Designing a minibinder against cellular retinoic acid-binding protein 1

The target is cellular retinoic acid-binding protein 1, which carries retinoic acid inside cells.

Target sequence: MLVESSRESSKHPKMPVDYSGTWDIVSNVNFEEYMIALGIDYPTRKIAVMLKPQKVIEQNGDCFTIRTFSTFKNLECSFKIGEEFKEVTKGMDNRTCQSVVNWENDKLVCVQKGVKKNRGWTHWIEGDELHLELTCEDKVCKQIYKRTL

Starting binder, 63 residues: QSISKEEFDRQADADNERFQKEYKEFSKKYSEEEQDKKIEKFIERMNKRHAALMKALREKLNQ

Predicted starting complex, target first:
């Protein structure tokens, strides 16, 4: 009696994962390799690796808006869980993707279908840290943000 | 006076516009080889200005 039917009958107080808030970047590993995979030019990559973006997330049920602010460019992505959407990656590689975000446990997992293979991202929370993993082809970038107090 | 979402967005966009204008001028002024040599100093100046703006925006957001 240790299978998923137990979990269905169990009263676990499942606190909703709340991504809302303002988040400051504190770690950014392998971002240049990720940008190379996207085809971002050298001058832009030199700038981008040195920026200190702030992320503002608004979550209302299954509807999200994720905004990223920097002096260079601002990014925005809005979606509803499970609904495919046309994503234009303005401020990055300026491509159109057919994207979808789904829950995997408490993680937000995005698949960005388009000309680049294995493109996507995953956001999740560990305590007061927002983790982001970006993928494109064989490259993986890991970022960590701290919630603004 | 609290900052509206609209005013916050406007200030964030103004920071982007200023950077883009100055980067365009930098790119016109220097050859690609010279840009490679000078880009670090350009980034340092922009980061310093951005840090001041980010601090101001953060202080407004945390009120």
């Amino acid at each position: 009696m240790l299978v998923e039917s137990s979990r269905e009958s169990s009263k676990h107080p499942k606190m909703p994962v709340d991504y809302s808030g303002t988040w400051d970047i504190v770690s950014n590993v392998n971002f240049e390799e990720y940008m190379i995979a996207l085809g971002i030019d050298y001058p832009t990559r030199k700038i981008a690796v040195m920026l200190k973006p702030q992320k503002v997330i608004e979550q209302n049920g299954d509807c999200f808006t994720i905004r990223t602010f920097s002096t260079f460019k601002n990014l925005e992505c809005s979606f509803k869980i499970g609904e495919e959407f046309k994503e234009v990656t303005k401020g990055m590689d300026n491509r159109t993707c057919q994207s979808v975000v789904n829950w995997e446990n408490d993680k937000l997992v995005c698949v960005q279908k388009g000309v680049k293979k294995n493109r996507g991202w995953t956001h999740w929370i560990e305590g007061d840290e927002l983790h982001l993993e970006l993928t494109c082809e064989d490259k993986v970038c890991k970022q960590i943000y701290k919630r603004t107090l | 006076q609290s900052i509206s979402k609209e005013e916050f967005d406007r200030q964030a966009d103004a920071d982007n516009e200023r950077f883009q204008k100055e980067y365009k001028e930098f790119s016109k002024k220097y050859s690609e080889e010279e840009q490679d040599k000078k880009i670090e100093k350009f980034i340092e100046r922009m980061n310093k200005r951005h840090a001041a703006l980010m601090k101001a925006l953060r202080e407004k957001l945390n009120q």

The site on the target combines a helix bearing I47 and M50, strands bearing T22, Q54, E58, R67, F69 and N74, and loops at L51–K52 and S70–K73. The binder meets it with two helices. Every structure and effect on binding described here is computed rather than measured. Each round tests substitutions on the working design, the best so far, and is compared with it.

Round 1. F8Y and Q20M change the binder's first helix, where F8 rests on target F69 and Q20 lies against target F72, hydrogen bonding to its backbone. With both substitutions, the complex is predicted to form far less readily, and the pair is dropped. The variant has no reliable placement on the target. An added hydroxyl beside F69 or the loss of the glutamine amide could be responsible, but their effects cannot be separated.

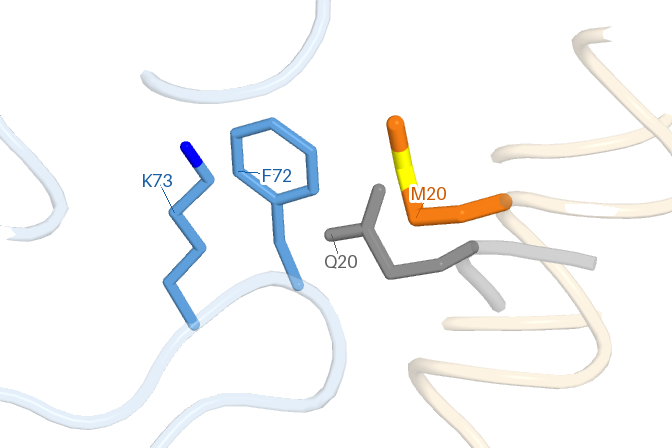
Q20M near target F72 and K73, with the variant overlaid on the earlier pose, the old side chain gray, the new one orange and target residues blue. Only one of the repeated predictions is pictured each time, with dashes for its possible hydrogen bonds; the text counts only contacts that most of the models share.

Round 2. Q11R replaces a first-helix glutamine that has no stable contact with the target. Introduced into this binder, it greatly improves predicted binding and enters the working design. The arginine makes no stable contact either. Elsewhere, binder I39 now meets target M50, binder H50 gains a hydrogen bond to the backbone of target S70, and binder R58 loses its salt bridge to target D24. The effect appears indirect, perhaps through how the helices settle.

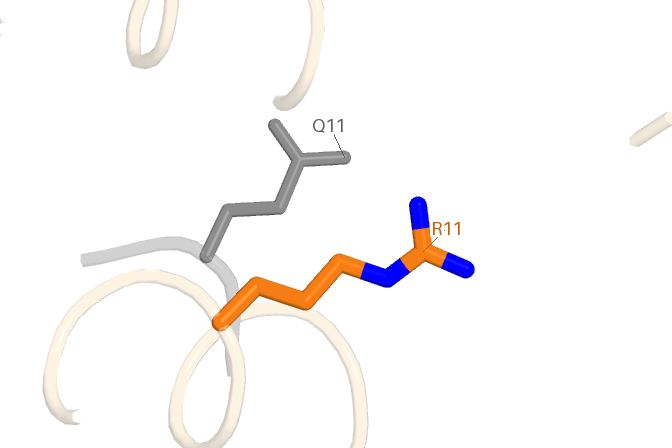
Q11R, with no target residue near enough to be drawn.

Round 3. R58H alters a residue late in the second helix that leans on target T22. When it is introduced, the modelled complex is about as tight as before, so R58 stays. Histidine keeps the T22 contact and hydrogen bonds to target Q54, which binder M54 also comes to touch. These additions bring no clear benefit, but the positive charge seems dispensable here.

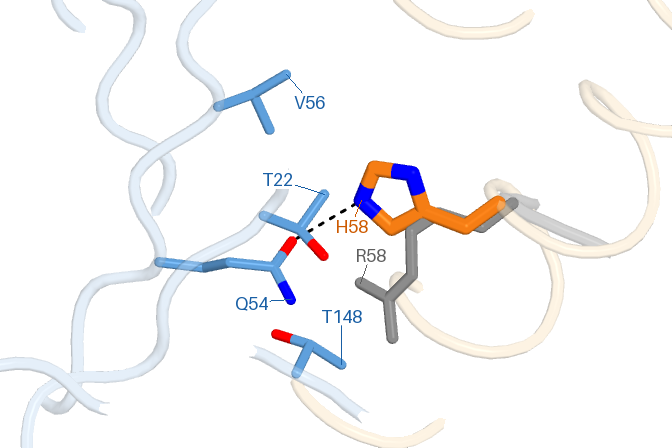
R58H with target T22, Q54, V56 and T148.

Round 4. I43M and H50Y both fall in the second helix. Binder I43 sits against target I47 and M50, while binder H50 lies along target F69, S70 and T71 and hydrogen bonds to the S70 backbone. The pair is predicted to hurt binding badly and is discarded. No dependable pose emerges. Tyrosine may be too long to reproduce the histidine's bond, or flexible methionine may fit the hydrophobic patch less well than isoleucine.

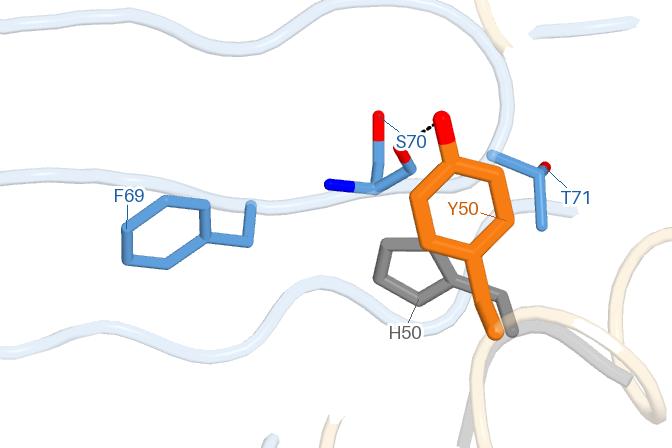
H50Y with target F69, S70 and T71.

Round 5. F8I removes the first-helix ring that lies on target F69. If the binder takes this substitution, the complex is expected to form far less readily, so F8 is retained. The variant cannot be placed with confidence. Isoleucine is still hydrophobic, which points to shape: it branches right next to the backbone, and may reach F69 poorly or sit less comfortably in the helix.

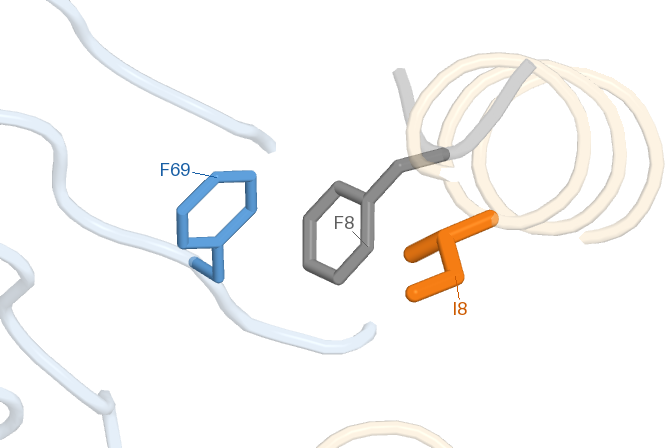
F8I beside target F69, with the variant overlaid on the earlier pose.

Round 6. M46Q and A51K change a second-helix methionine that touches target T71 and an alanine with no lasting target contact. Together they have little effect on predicted binding and are not kept. Binder Q46 still meets T71, and K51 finds no partner. Threonine is small and partly polar, so it plausibly accepts a polar neighbor as readily as a hydrophobic one.

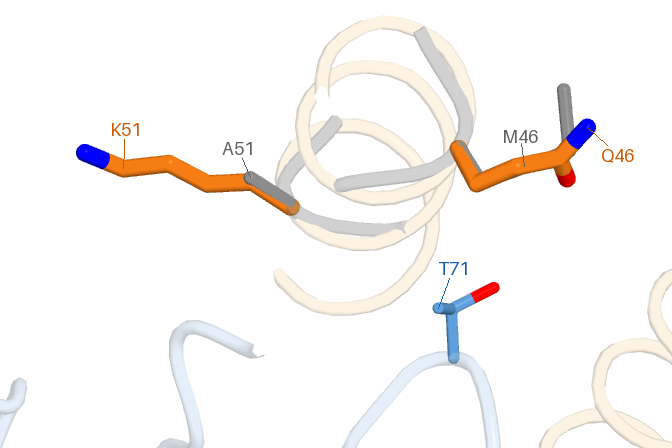
M46Q and A51K with target T71.

Round 7. N47R replaces a second-helix asparagine that hydrogen bonds to the backbone of target M50 and rests against target L51 and K52. The modelled complex is weaker, and the asparagine stays. Arginine keeps the L51 and K52 contacts but loses the hydrogen bond, and binder M46 parts from target T71. A short amide probably suits the distance to that backbone, whereas arginine overshoots and brings positive charge near K52.

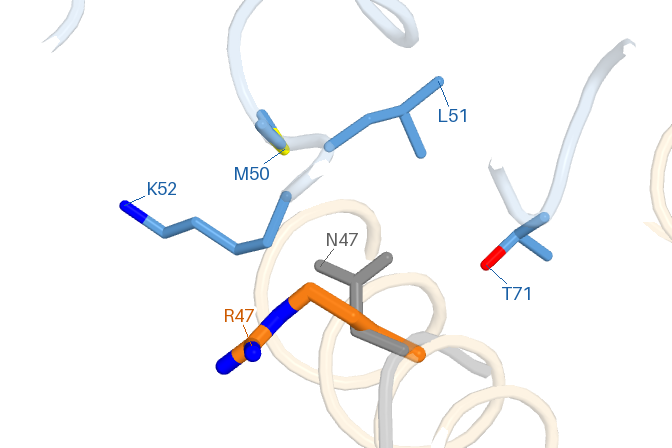
N47R with target M50, L51, K52 and T71.

Round 8. S27K changes a first-helix serine without a stable target contact, and R58H again replaces the arginine on target T22. The pair is predicted to help binding, and both join Q11R in the working design. K27 does not engage the target. As in round 3, binder H58 touches T22 and hydrogen bonds to target Q54, which binder M54 also meets. Binder D9 now lies near the like-charged target E76. Since R58H alone was neutral, the gain seems to need S27K, by itself or in combination, though the contacts do not show why.

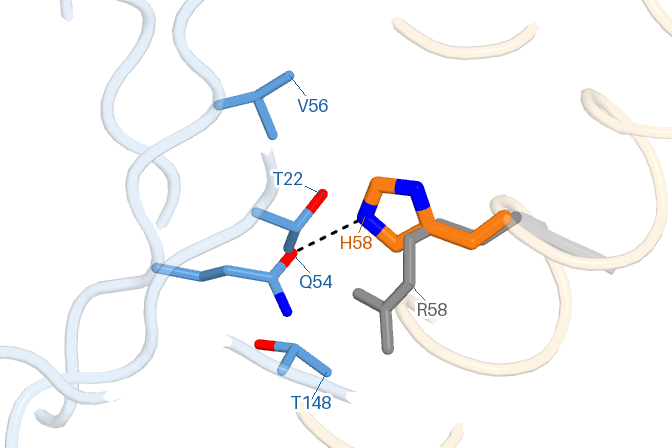
R58H with target T22, Q54, V56 and T148.

Round 9. D15E lengthens a first-helix aspartate that hydrogen bonds to target T71. With this substitution, the complex is predicted to form about as readily, and D15 remains. Glutamate only grazes T71. Giving up the bond costs little, which suggests that it is peripheral.

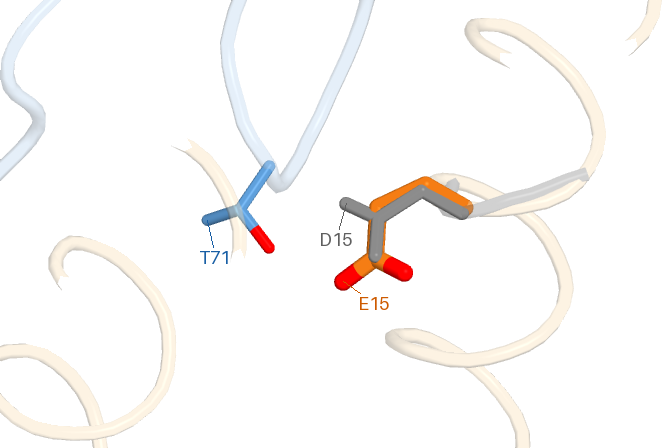
D15E with target T71.

Round 10. K5H changes a lysine early in the first helix that forms a salt bridge with target E58 and lies against the like-charged target R67. Introduced into this binder, it leaves predicted binding essentially unchanged and is not adopted. Histidine makes only a glancing contact with E58. Losing the attraction to E58 may be offset by relieving the repulsion from R67.

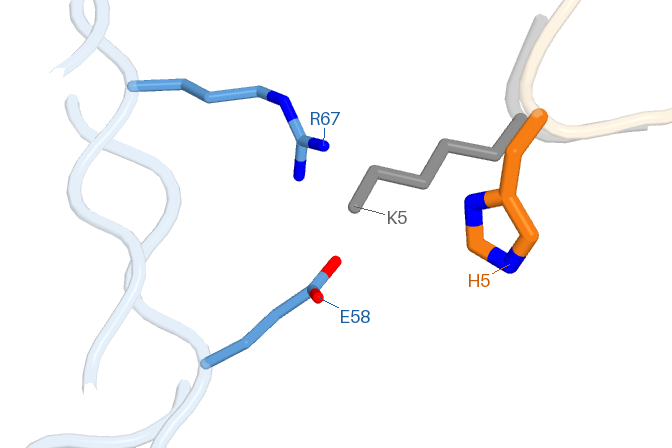
K5H with target E58 and R67.

Round 11. D13I replaces a first-helix aspartate that hydrogen bonds to target N74, and I43K replaces the isoleucine against target I47 and M50. When both are introduced, the complex is predicted to be much weaker, and neither is kept. There is no trustworthy pose to inspect. Lysine would put a charge on a hydrophobic patch near target K46, a plausible cost, but D13I also removes a hydrogen-bonding group and may contribute.

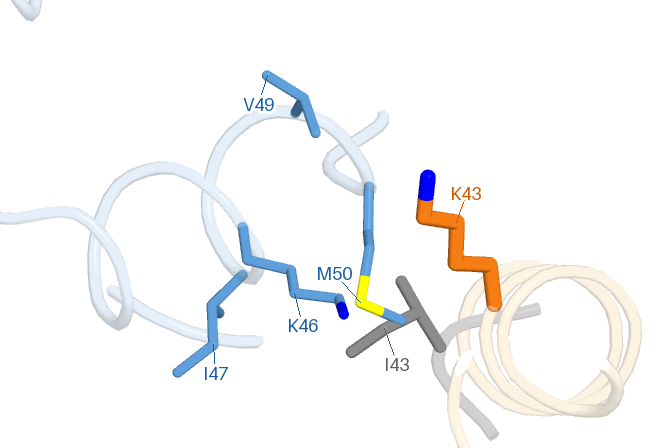
I43K with target K46, I47, V49 and M50.

Round 12. M46E puts an acid in place of the second-helix methionine touching target T71. It looks neutral for predicted binding, so the working design stands. Glutamate keeps the contact, while binder D15 loses its hydrogen bond to T71. As in round 9, that bond seems expendable.

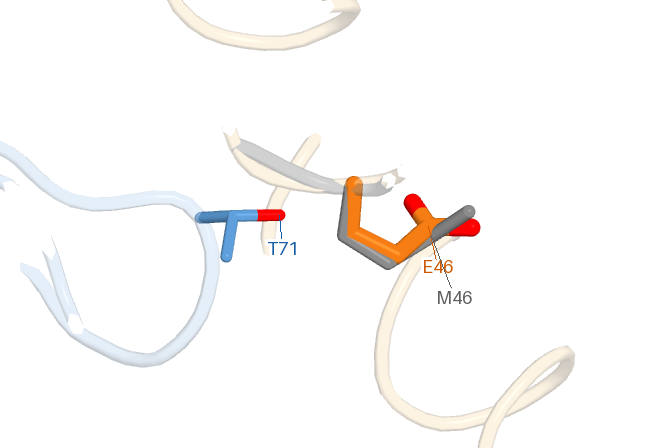
M46E with target T71.

Round 13. D13L and M46H revisit the binder's hydrogen bond to target N74 and its contact with target T71. With this pair, the complex is expected to form about as readily, and neither is carried forward. L13 hardly reaches N74, while H46 stays on T71 and binder R49 gains a hydrogen bond to it. Binder N16 loses its bond to the N74 backbone, binder I39 leaves target M50, and binder D9 moves away from target E76. Tolerance of leucine at position 13 makes I43K the likelier cause in round 11, although leucine and isoleucine need not behave alike.

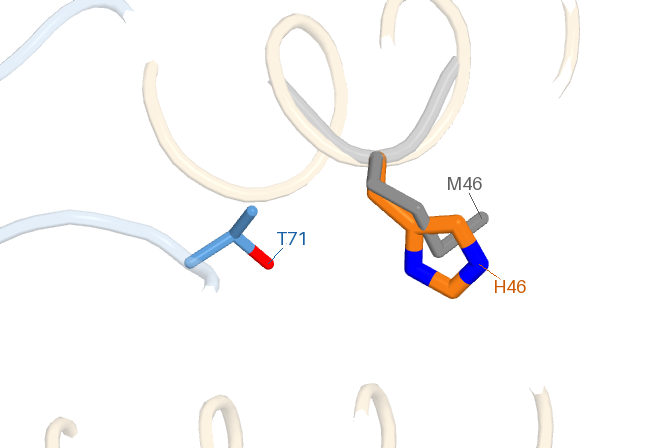
M46H with target T71.

Round 14. D15Q replaces the aspartate bonded to target T71, and H58T replaces the histidine that touches target T22 and bonds to target Q54. Together they severely impair predicted binding and are dropped. Q15 only brushes T71, and T58 has no stable contact. Binder M54 loses target Q54, binder F19 loses target I47, and binder D9 no longer lies near target E76. Because the position 15 bond was expendable earlier, threonine's short reach is the stronger suspect, but neither substitution is tested alone.

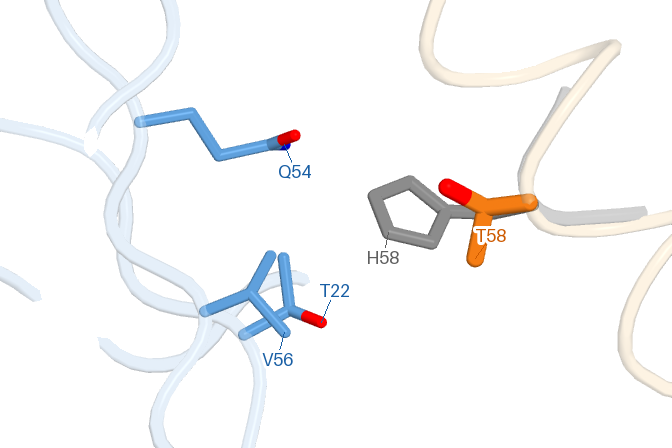
H58T with target T22, Q54 and V56.

Round 15. F8L puts leucine in place of the first-helix phenylalanine on target F69. The modelled complex is about as tight, and F8 stays. Leucine keeps the F69 contact, binder D9 also meets F69, and binder K5 settles against target E58, while binder M54 loses target Q54. An aromatic ring thus seems optional. Leucine branches farther from the backbone than isoleucine and favors helices, which may explain the contrast with round 5, although that round used an earlier working design.

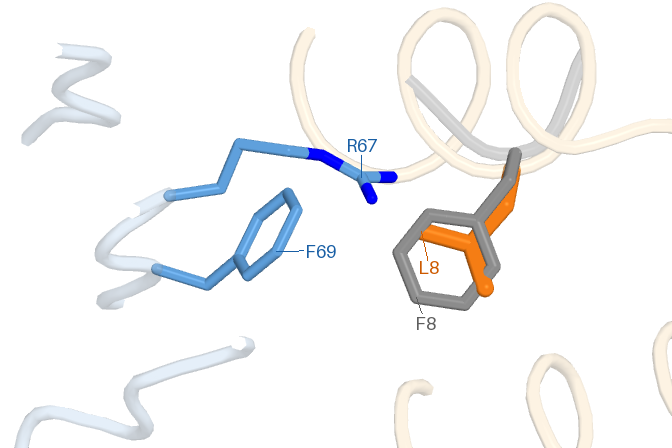
F8L with target R67 and F69.

Round 16. Q20H changes a first-helix glutamine that by now scarcely touches target F72. It appears neutral for predicted binding and is not kept. Histidine lies against F72 and hydrogen bonds to its backbone, as glutamine did in the starting binder. Restoring these contacts adds no clear benefit, so they are probably secondary.

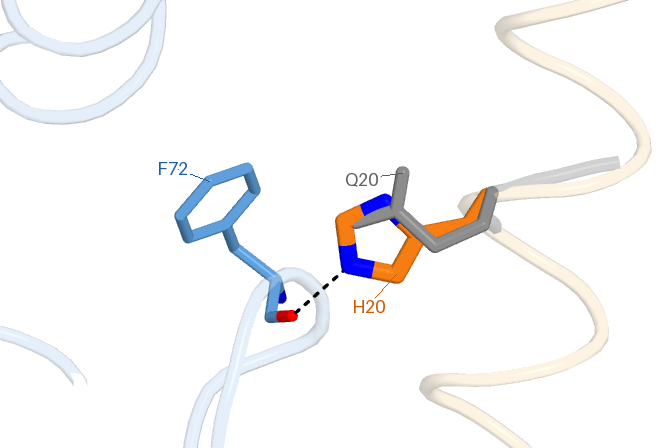
Q20H with target F72.

The best design is that of round 8, carrying Q11R, S27K and R58H. Its interface is modelled with confidence, and it is predicted to bind far better than the starting binder.

Final sequence: QSISKEEFDRRADADNERFQKEYKEFKKKYSEEEQDKKIEKFIERMNKRHAALMKALHEKLNQ

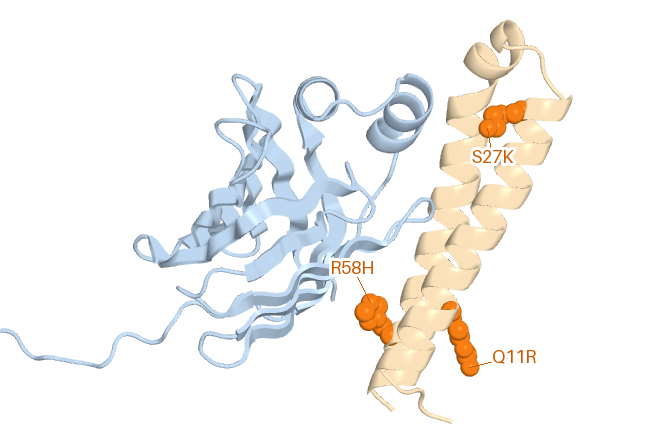
The final complex, with the target pale blue, the binder pale orange and the side chains that differ from the start as orange spheres.

The predictions favor a binder that covers two hydrophobic patches on this target. Target F69 is best met by phenylalanine or leucine at binder position 8, with A12 and M54 alongside. Target I47 and M50 are covered by binder F19, Y23, I39 and I43, and both pairs that replace I43 fare badly. Between the patches, the predictions favor compact polar side chains that bond to the target's backbone: N47 to M50, H50 to S70, and N16 to S70, T71 and N74. Of these, only N47 is tested alone, and N16 is never varied.

Binder position 58 accepts histidine or arginine, both long enough to reach target T22. Positions 5, 13, 15, 20, 46 and 51 tolerate at least some change, and extra contacts there need not help. The predictions also favor R11, and K27 alongside H58, although neither R11 nor K27 holds a stable contact with the target. They argue against isoleucine at position 8 and arginine at 47. Tyrosine at 8 or 50, methionine at 20 or 43, lysine at 43 and threonine at 58 warrant caution, as do isoleucine at 13 and glutamine at 15, though the evidence for each comes only from paired substitutions.